User: The target is the TLDc domain of chimpanzee interferon-induced protein 44.

Target sequence: MAVTTRLTWLHEKILQNHFGGKRLSLLYKGSVHGFHNGVLLDRCCNQGPTLTVIYSEDHIIGAYAEEGYQERKYASIILFALQETKISEWKLGLYTPETLFCCDVAKYNSPTNFQIDGRNRKVIMDLKTMENLGLAQNCTISIQDYEVFRCE

Starting minibinder: QNYYTDEEYNAMSPSEKLYVDFPIQMVKVNNQLSELQAKYPGDDSKWVIRQQDRLEKELIKIGDKYFAEKDKLQ

Backbone model:
Amino acid sequence: MAVTTRLTWLHEKILQNHFGGKRLSLLYKGSVHGFHNGVLLDRCCNQGPTLTVIYSEDHIIGAYAEEGYQERKYASIILFALQETKISEWKLGLYTPETLFCCDVAKYNSPTNFQIDGRNRKVIMDLKTMENLGLAQNCTISIQDYEVFRCE
Amino acid sequence: QNYYTDEEYNAMSPSEKLYVDFPIQMVKVNNQLSELQAKYPGDDSKWVIRQQDRLEKELIKIGDKYFAEKDKLQ
């Protein structure tokens, strides 16, 4: 059974050109494989450069990891937001997949600059990170779907 | 800023405490990286690169401690 991306041809080309001109090969789609950190990591770790794309009502946002995802290994994470044809990006810093993809949503109010909470289908982002990506001032971004690509 | 009360923290399991304490440390360092990036956008000078390297090394240290403490709980 073929799994197809939600990216339009135009958005795929824009992202491809922005992140090194490499082919985007779909590894994971939340609506197909399940909104769970473990399934995502099983499919996406050790695949080399990796692009995560998150679809929300008004936003296409994501993260690029040149080093890819490897358990307990740091990757330099570049966040992006794609609005129409323009990409805004912000260097987030060094993250492991465990810190980037929230396995357990804390029931306590704890800080984060950026986390992907697949289980509760939301992106958690502080106001500064939203501003740096040129996003609207409202803080909650729901995940309609998200996809991870190998960049080869 | 107060992310939880003393009562909430004292009720946490060791794993929960680790999960909330770690992001606080990460955010403090990441905020410094953000300030550096905002003050010197696109700056490739040796001084800026050295500051980035220092702050990234701090992030690695925090993460290494997190995993070491997490392993003690297993």
């Amino acid at each position: 059974m073929a799994v197809t991306t939600r990216l339009t041809w135009l958005h795929e080309k824009i992202l491809q050109n922005h992140f090194g001109g490499k082919r985007l090969s779909l590894l994971y789609k939340g609506s197909v494989h399940g909104f769970h950190n473990g399934v995502l990591l099983d499919r996406c770790c050790n695949q080399g450069p990796t692009l995560t794309v998150i679809y929300s009502e008004d936003h296409i946002i994501g993260a690029y990891a040149e080093e890819g995802y490897q358990e307990r290994k740091y990757a330099s994470i570049i966040l992006f937001a794609l609005q129409e044809t323009k990409i805004s990006e912000w260097k987030l810093g060094l993250y492991t997949p465990e810190t980037l993809f929230c396995c357990d949503v804390a029931k306590y109010n704890s800080p984060t600059n950026f986390q992907i909470d697949g289980r509760n289908r939301k992106v958690i982002m502080d106001l500064k990170t939203m501003e740096n990506l040129g996003l609207a001032q409202n803080c909650t971004i729901s995940i309609q779907d998200y996809e991870v690509f190998r960049c080869e | 800023q107060n992310y939880y009360t003393d009562e909430e923290y004292n009720a946490m399991s060791p794993s929960e405490k680790l999960y909330v304490d770690f992001p606080i440390q990460m955010v403090k360092v990441n905020n410094q990286l953000s300030e550096l990036q905002a003050k010197y956008p696109g700056d490739d000078s040796k001084w800026v690169i050295r500051q980035q390297d220092r702050l990234e090394k701090e992030l690695i240290k925090i993460g290494d401690k997190y995993f070491a403490e997490k392993d003690k709980l297993q």

Reply: Every structure and binding effect here is a prediction, presumably a reasonable guess, and none is a measurement.

User: What does Y3N/D64W/F67E do to the binder?

Reply: Binder Tyr3 rests on target Asn109, Ser110 and Pro111, Asp64 grazes target Tyr74, and Phe67 covers target Arg72, Thr96 and Glu98. The mutant is predicted to bind far worse and cannot be placed reliably. Losing two aromatic contacts may be responsible. The starting sequence remains the working design.

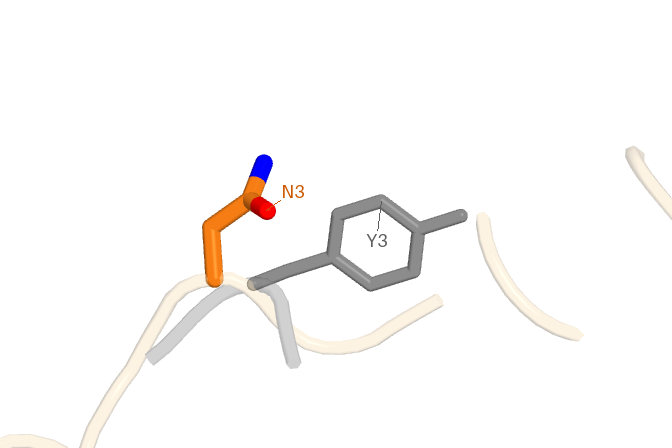
Y3N, with the old binder overlaid on the new pose, old side chain gray and new orange; target residues, blue in close-ups, are too distant to draw. These views use one predicted model apiece and draw its polar contacts as dashes; some don't hold up in repeat predictions, and the text doesn't count them.

User: And Y19N/D71Y?

Reply: Tyr19 lies against target Asp104 and Ala106, while Asp71 forms a salt bridge with target Arg72. Predicted affinity decreases sharply, leaving no trustworthy pose. Removing both a ring and a charge pair plausibly costs too much.

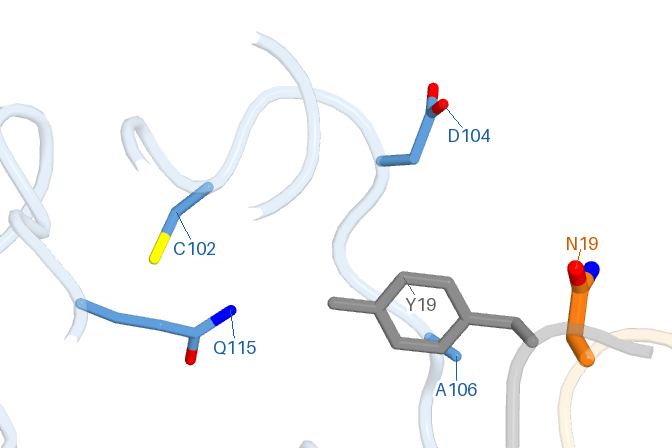
Y19N near target Asp104 and Ala106.

User: What about N30M/Q37L?

Reply: Asn30 hydrogen-bonds to target Asn113; Gln37 touches target Trp90 and bonds to Lys91's backbone. The pair is computed to be highly unfavorable. The pose is uncertain, but neither hydrophobic replacement can make those side-chain bonds.

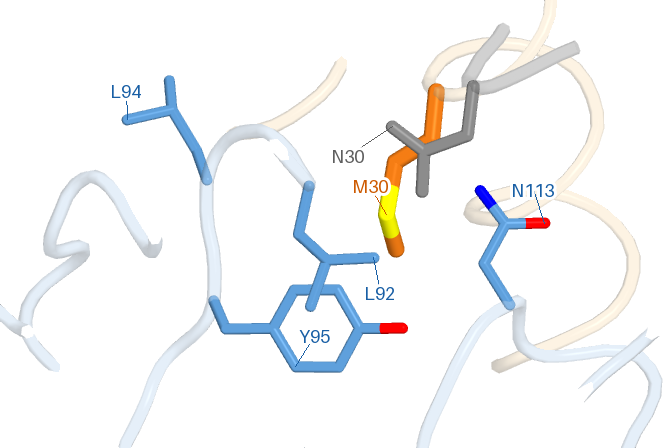
N30M near target Leu94 and Asn113.

User: Y3K alone?

Reply: Tyr3 sits on the target's Asn109–Pro111 stretch. Predicted affinity is essentially unchanged, and the mutation is dropped. Lysine retains only Asn109, but new contacts elsewhere with target Tyr108 may compensate.

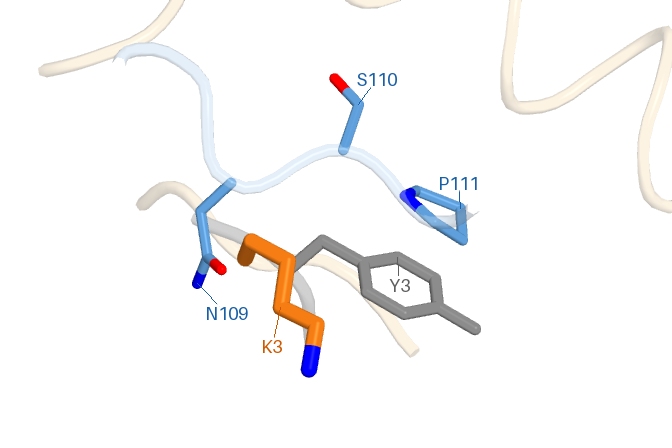
Y3K beside target Asn109, Ser110 and Pro111.

User: How does M26Q fare?

Reply: Met26 just brushes target Leu94. The mutant is predicted to bind better and becomes the working design. Gln26 lightly touches target Tyr74, Tyr95 and Thr99. An amide may suit these hydroxyl-bearing neighbors, though such faint contacts explain little.

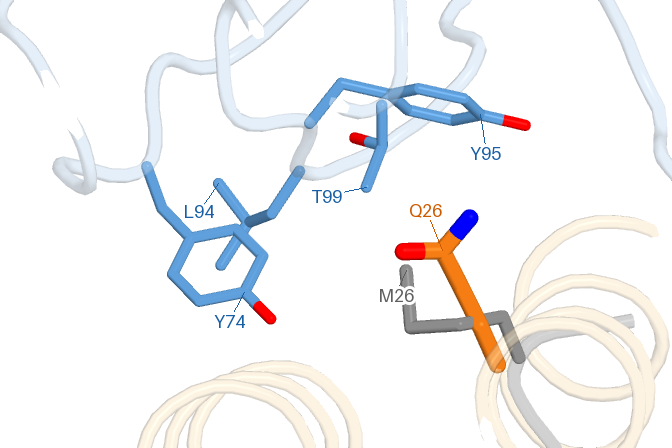
M26Q among target Tyr74, Leu94, Tyr95 and Thr99.

User: What happens on adding E8Q/P23M/F67Y?

Reply: Glu8 has no stable partner, Pro23 meets target Ser110 and Pro111, and Phe67 covers target Arg72, Thr96 and Glu98. This is expected to be a much stronger binder, and all three mutations carry forward. Gln8 reaches target Tyr108, Met23 adds target Thr99 and Thr112, and Tyr67 hydrogen-bonds to Thr96 and Glu98 while staying against Arg72. Replacing proline may also steady the helix, but no mutation can be credited separately.

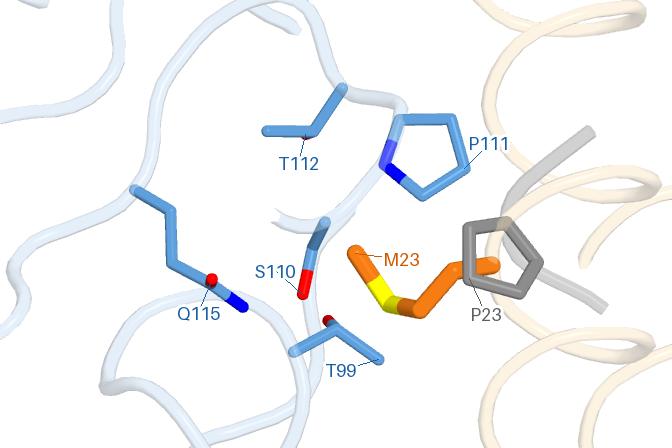
P23M beside target Thr99, Ser110, Pro111 and Thr112.

User: And Y4F/Y19F?

Reply: Tyr4 touches target Tyr108. Tyr19 now lies against target Val105 and Ala106, bonding to Gln115 and the Glu98 and Cys103 backbones. The change is computed to be neutral and is not kept. Phe4 adds target Pro111, and Phe19 retains contact with Glu98 and Val105, so the hydroxyls appear dispensable.

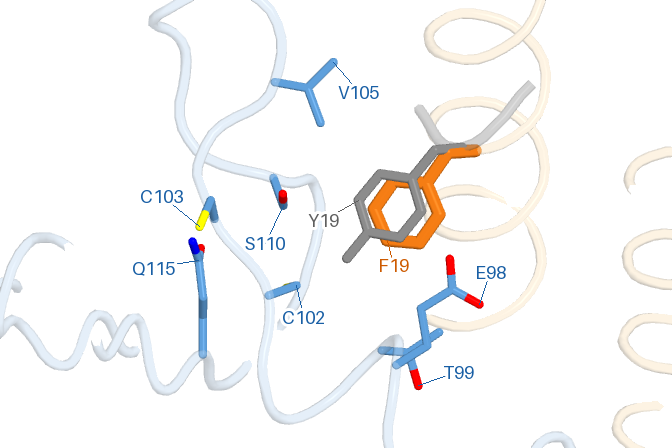
Y19F near target Glu98, Cys103, Val105 and Gln115.

User: What about Y19G/S34V?

Reply: Tyr19 has those same partners, while Ser34 skims target Trp90 and Lys128. By the model, this variant is less likely to bind. Val34 settles against Trp90, but Gly19 scarcely reaches target Val105. Glycine probably sacrifices both packing and helix stability.

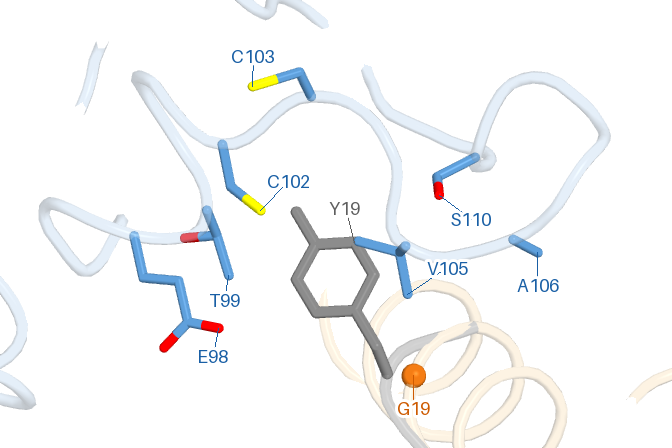
Y19G near target Glu98, Val105 and Ala106.

User: Suppose two positions revert, with Q26M/Y67F?

Reply: Gln26 now hydrogen-bonds to target Tyr74 and Thr99, and Tyr67 to target Thr96 and Glu98. Predicted affinity decreases greatly. Both replacements still touch the target but lose those bonds, suggesting that this patch rewards polar partners. The working design keeps Gln26 and Tyr67.

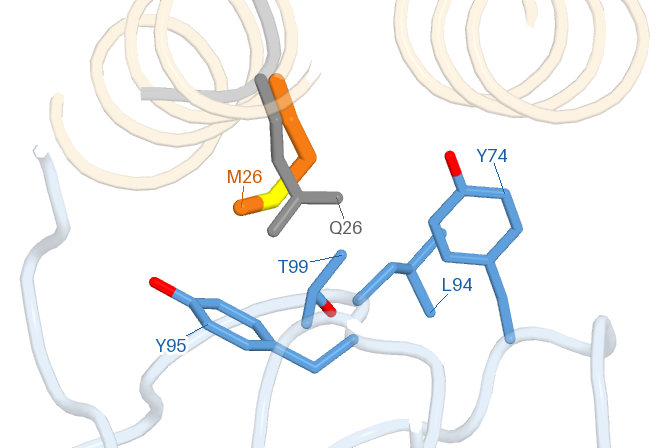
Q26M among target Tyr74, Tyr95 and Thr99.

User: How does the round with Y19L/F22H/I60V go?

Reply: Tyr19 has its network around target Glu98 and Val105, Phe22 leans on target Thr99, and Ile60 grazes target Tyr74. The result is expected to be a weaker binder. His22 gains a hydrogen bond to Tyr74 and Val60 stays marginal, while Leu19 makes only glancing contacts. Reduced packing at binder positions 19 and 22 together may outweigh the new bond.

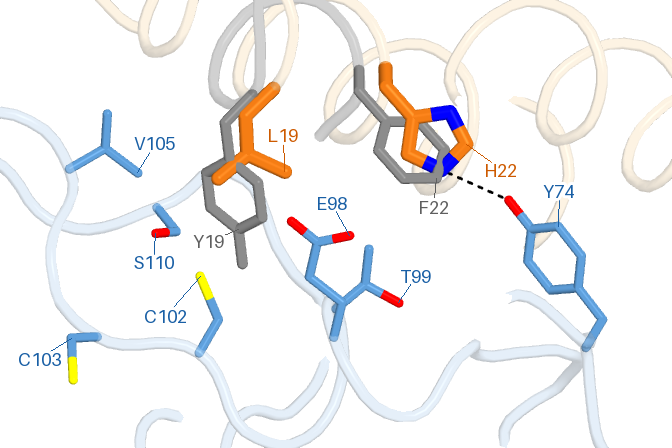
Y19L/F22H near target Tyr74, Thr99 and Val105.

User: And E16D/G63K?

Reply: Glu16 touches target Val105 and forms a salt bridge with Lys107; Gly63 hardly meets target Tyr74. The variant is predicted to bind about equally well and is set aside. The shorter Asp16 loses the bridge, while Lys63 lies along target Arg72, Lys73, Tyr74 and Thr96, bonding to Arg72's backbone. Gain and loss may cancel.

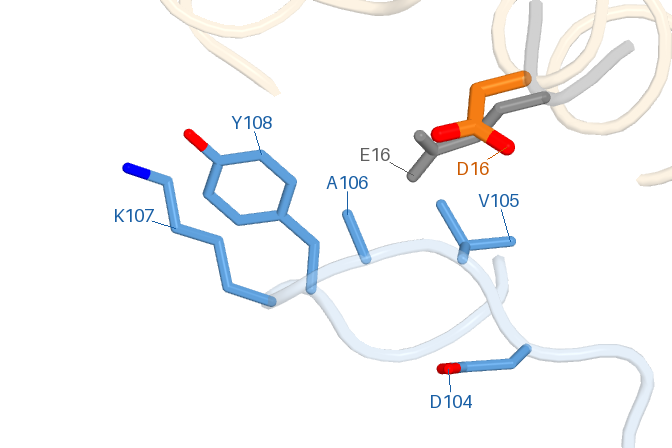
E16D beside target Val105 and Lys107.

User: What does L59V/D71K do?

Reply: Leu59 contacts target Tyr74 and Leu94, and Asp71 pairs with target Arg72. This is computed to be slightly unfavorable. Val59 no longer reaches Leu94, and Lys71 finds no lasting partner. A new salt bridge from binder Glu35 to target Lys128 may soften these losses.

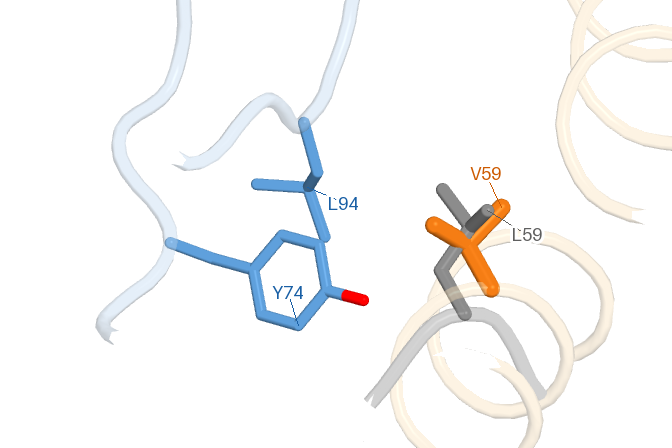
L59V beside target Tyr74 and Leu94.

User: How about Y4F/E56K?

Reply: Tyr4 rests on target Tyr108, and Glu56 on target Leu94. Predicted affinity increases slightly, so both mutations join the working design. Phe4 adds target Pro111, while Lys56 keeps Leu94. Phe4 made the same gain in an earlier, neutral round, so the contacts leave the benefit unexplained.

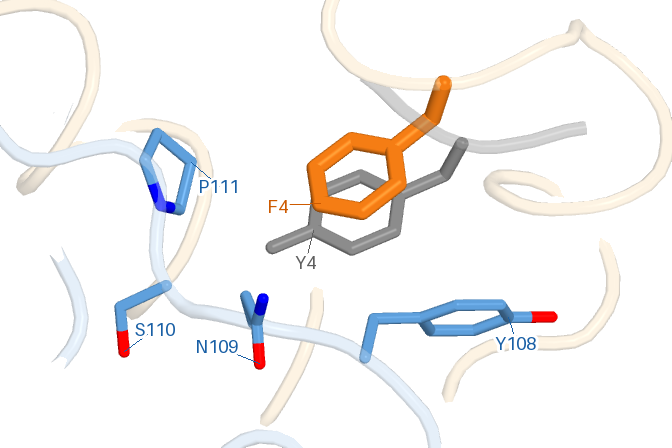
Y4F beside target Tyr108 and Pro111.

User: And I24Y/Q37Y/Y67E?

Reply: Ile24 touches target Pro111, Gln37 meets target Trp90 and Lys91, and Tyr67 bonds to target Thr96 and Glu98. The mutant is predicted to bind worse. Tyr24 keeps Pro111, Tyr37 loses Trp90, and Glu67 touches only target Arg72. Lost hydrogen bonds and a negative charge near Glu98 are plausible causes.

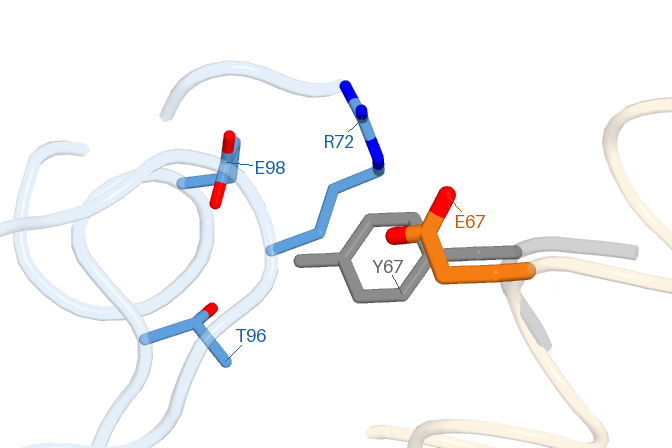
Y67E near target Arg72, Thr96 and Glu98.

User: What about Y19L/M23Q?

Reply: Tyr19 currently contacts target Asp104 and Val105, bonding to Ser110, Gln115 and Cys102's backbone. Met23 spans target Thr99 and Pro111. By the model, binding is about as likely as before, and the working design stands. Leu19 keeps only Val105, and Gln23 only Pro111. A restored salt bridge between binder Glu16 and target Lys107 may compensate.

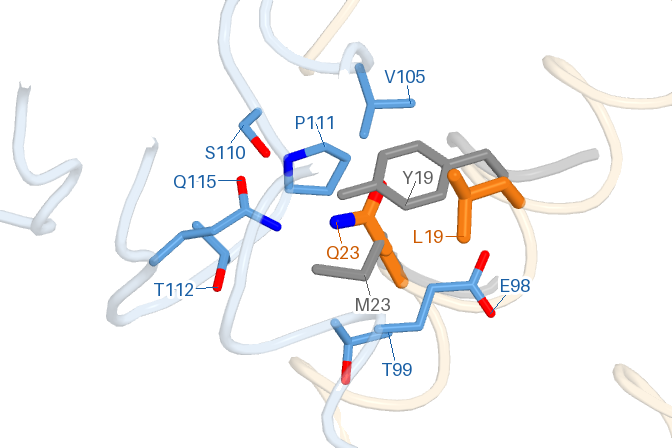
Y19L/M23Q near target Thr99, Val105 and Pro111.

User: And Y19F/Q37W?

Reply: Tyr19 has that same network, and Gln37 lies against target Trp90 and Lys91. This is expected to be a slightly stronger binder, and both mutations are kept. Phe19 rests on target Glu98 and Val105, Trp37 covers target Lys91 and Gly93, and binder Ser34 now meets Trp90. The broad indole may improve packing, although its effect is not isolated.

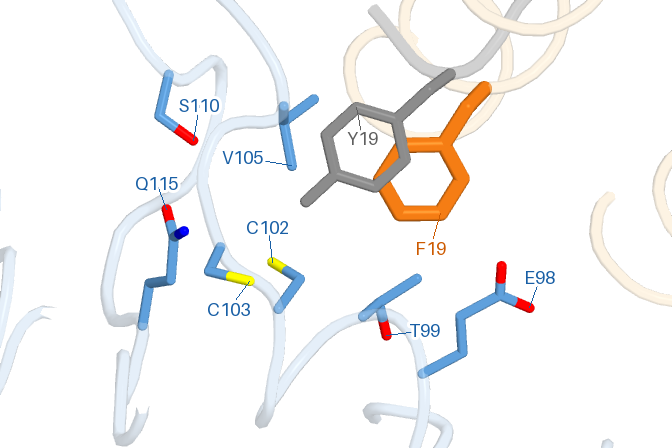
Y19F beside target Glu98 and Val105.

User: Which design comes out best overall?

Reply: The one carrying Y4F/E8Q/Y19F/P23M/M26Q/Q37W/E56K/F67Y, which has a confidently modelled interface and is predicted to bind far better than the start.

Its sequence: QNYFTDEQYNAMSPSEKLFVDFMIQQVKVNNQLSELWAKYPGDDSKWVIRQQDRLKKELIKIGDKYYAEKDKLQ

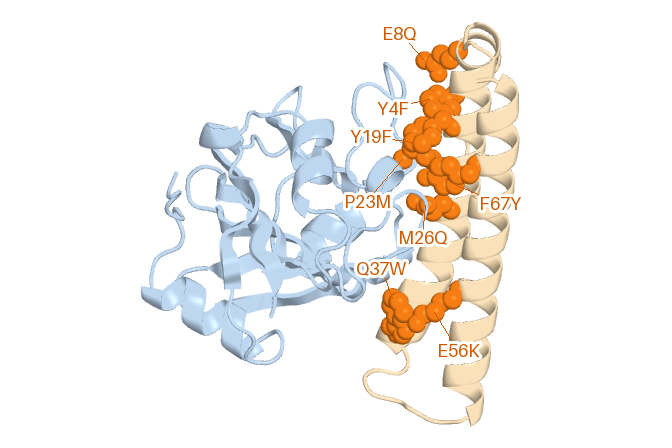
The final complex, with target pale blue, binder pale orange and side chains that differ from the start as orange spheres.

User: What does this target want from a binder?

Reply: The predictions favor hydrogen-bonding side chains facing target Tyr74, Thr96, Glu98 and Thr99: glutamine at binder position 26, the only gain shown by a lone mutation, and tyrosine at 67. Binder Tyr66 and Lys70 also engage Glu98, and Asp71 pairs with target Arg72.

They also favor hydrophobic packing over target Thr99, Val105, Pro111 and Thr112, supplied by binder Phe19, Val20, Phe22, Met23, Ile24 and Val27. Position 19 seems to need some bulk but no hydroxyl. Further along that helix, Asn30 and Asn31 provide hydrogen bonds, and tryptophan fits at 37.

They disfavor glycine or asparagine at 19, glutamate at 67, replacing Asp71, and methionine at 30 paired with leucine at 37. Each warning comes from combined mutations, so individual blame remains uncertain.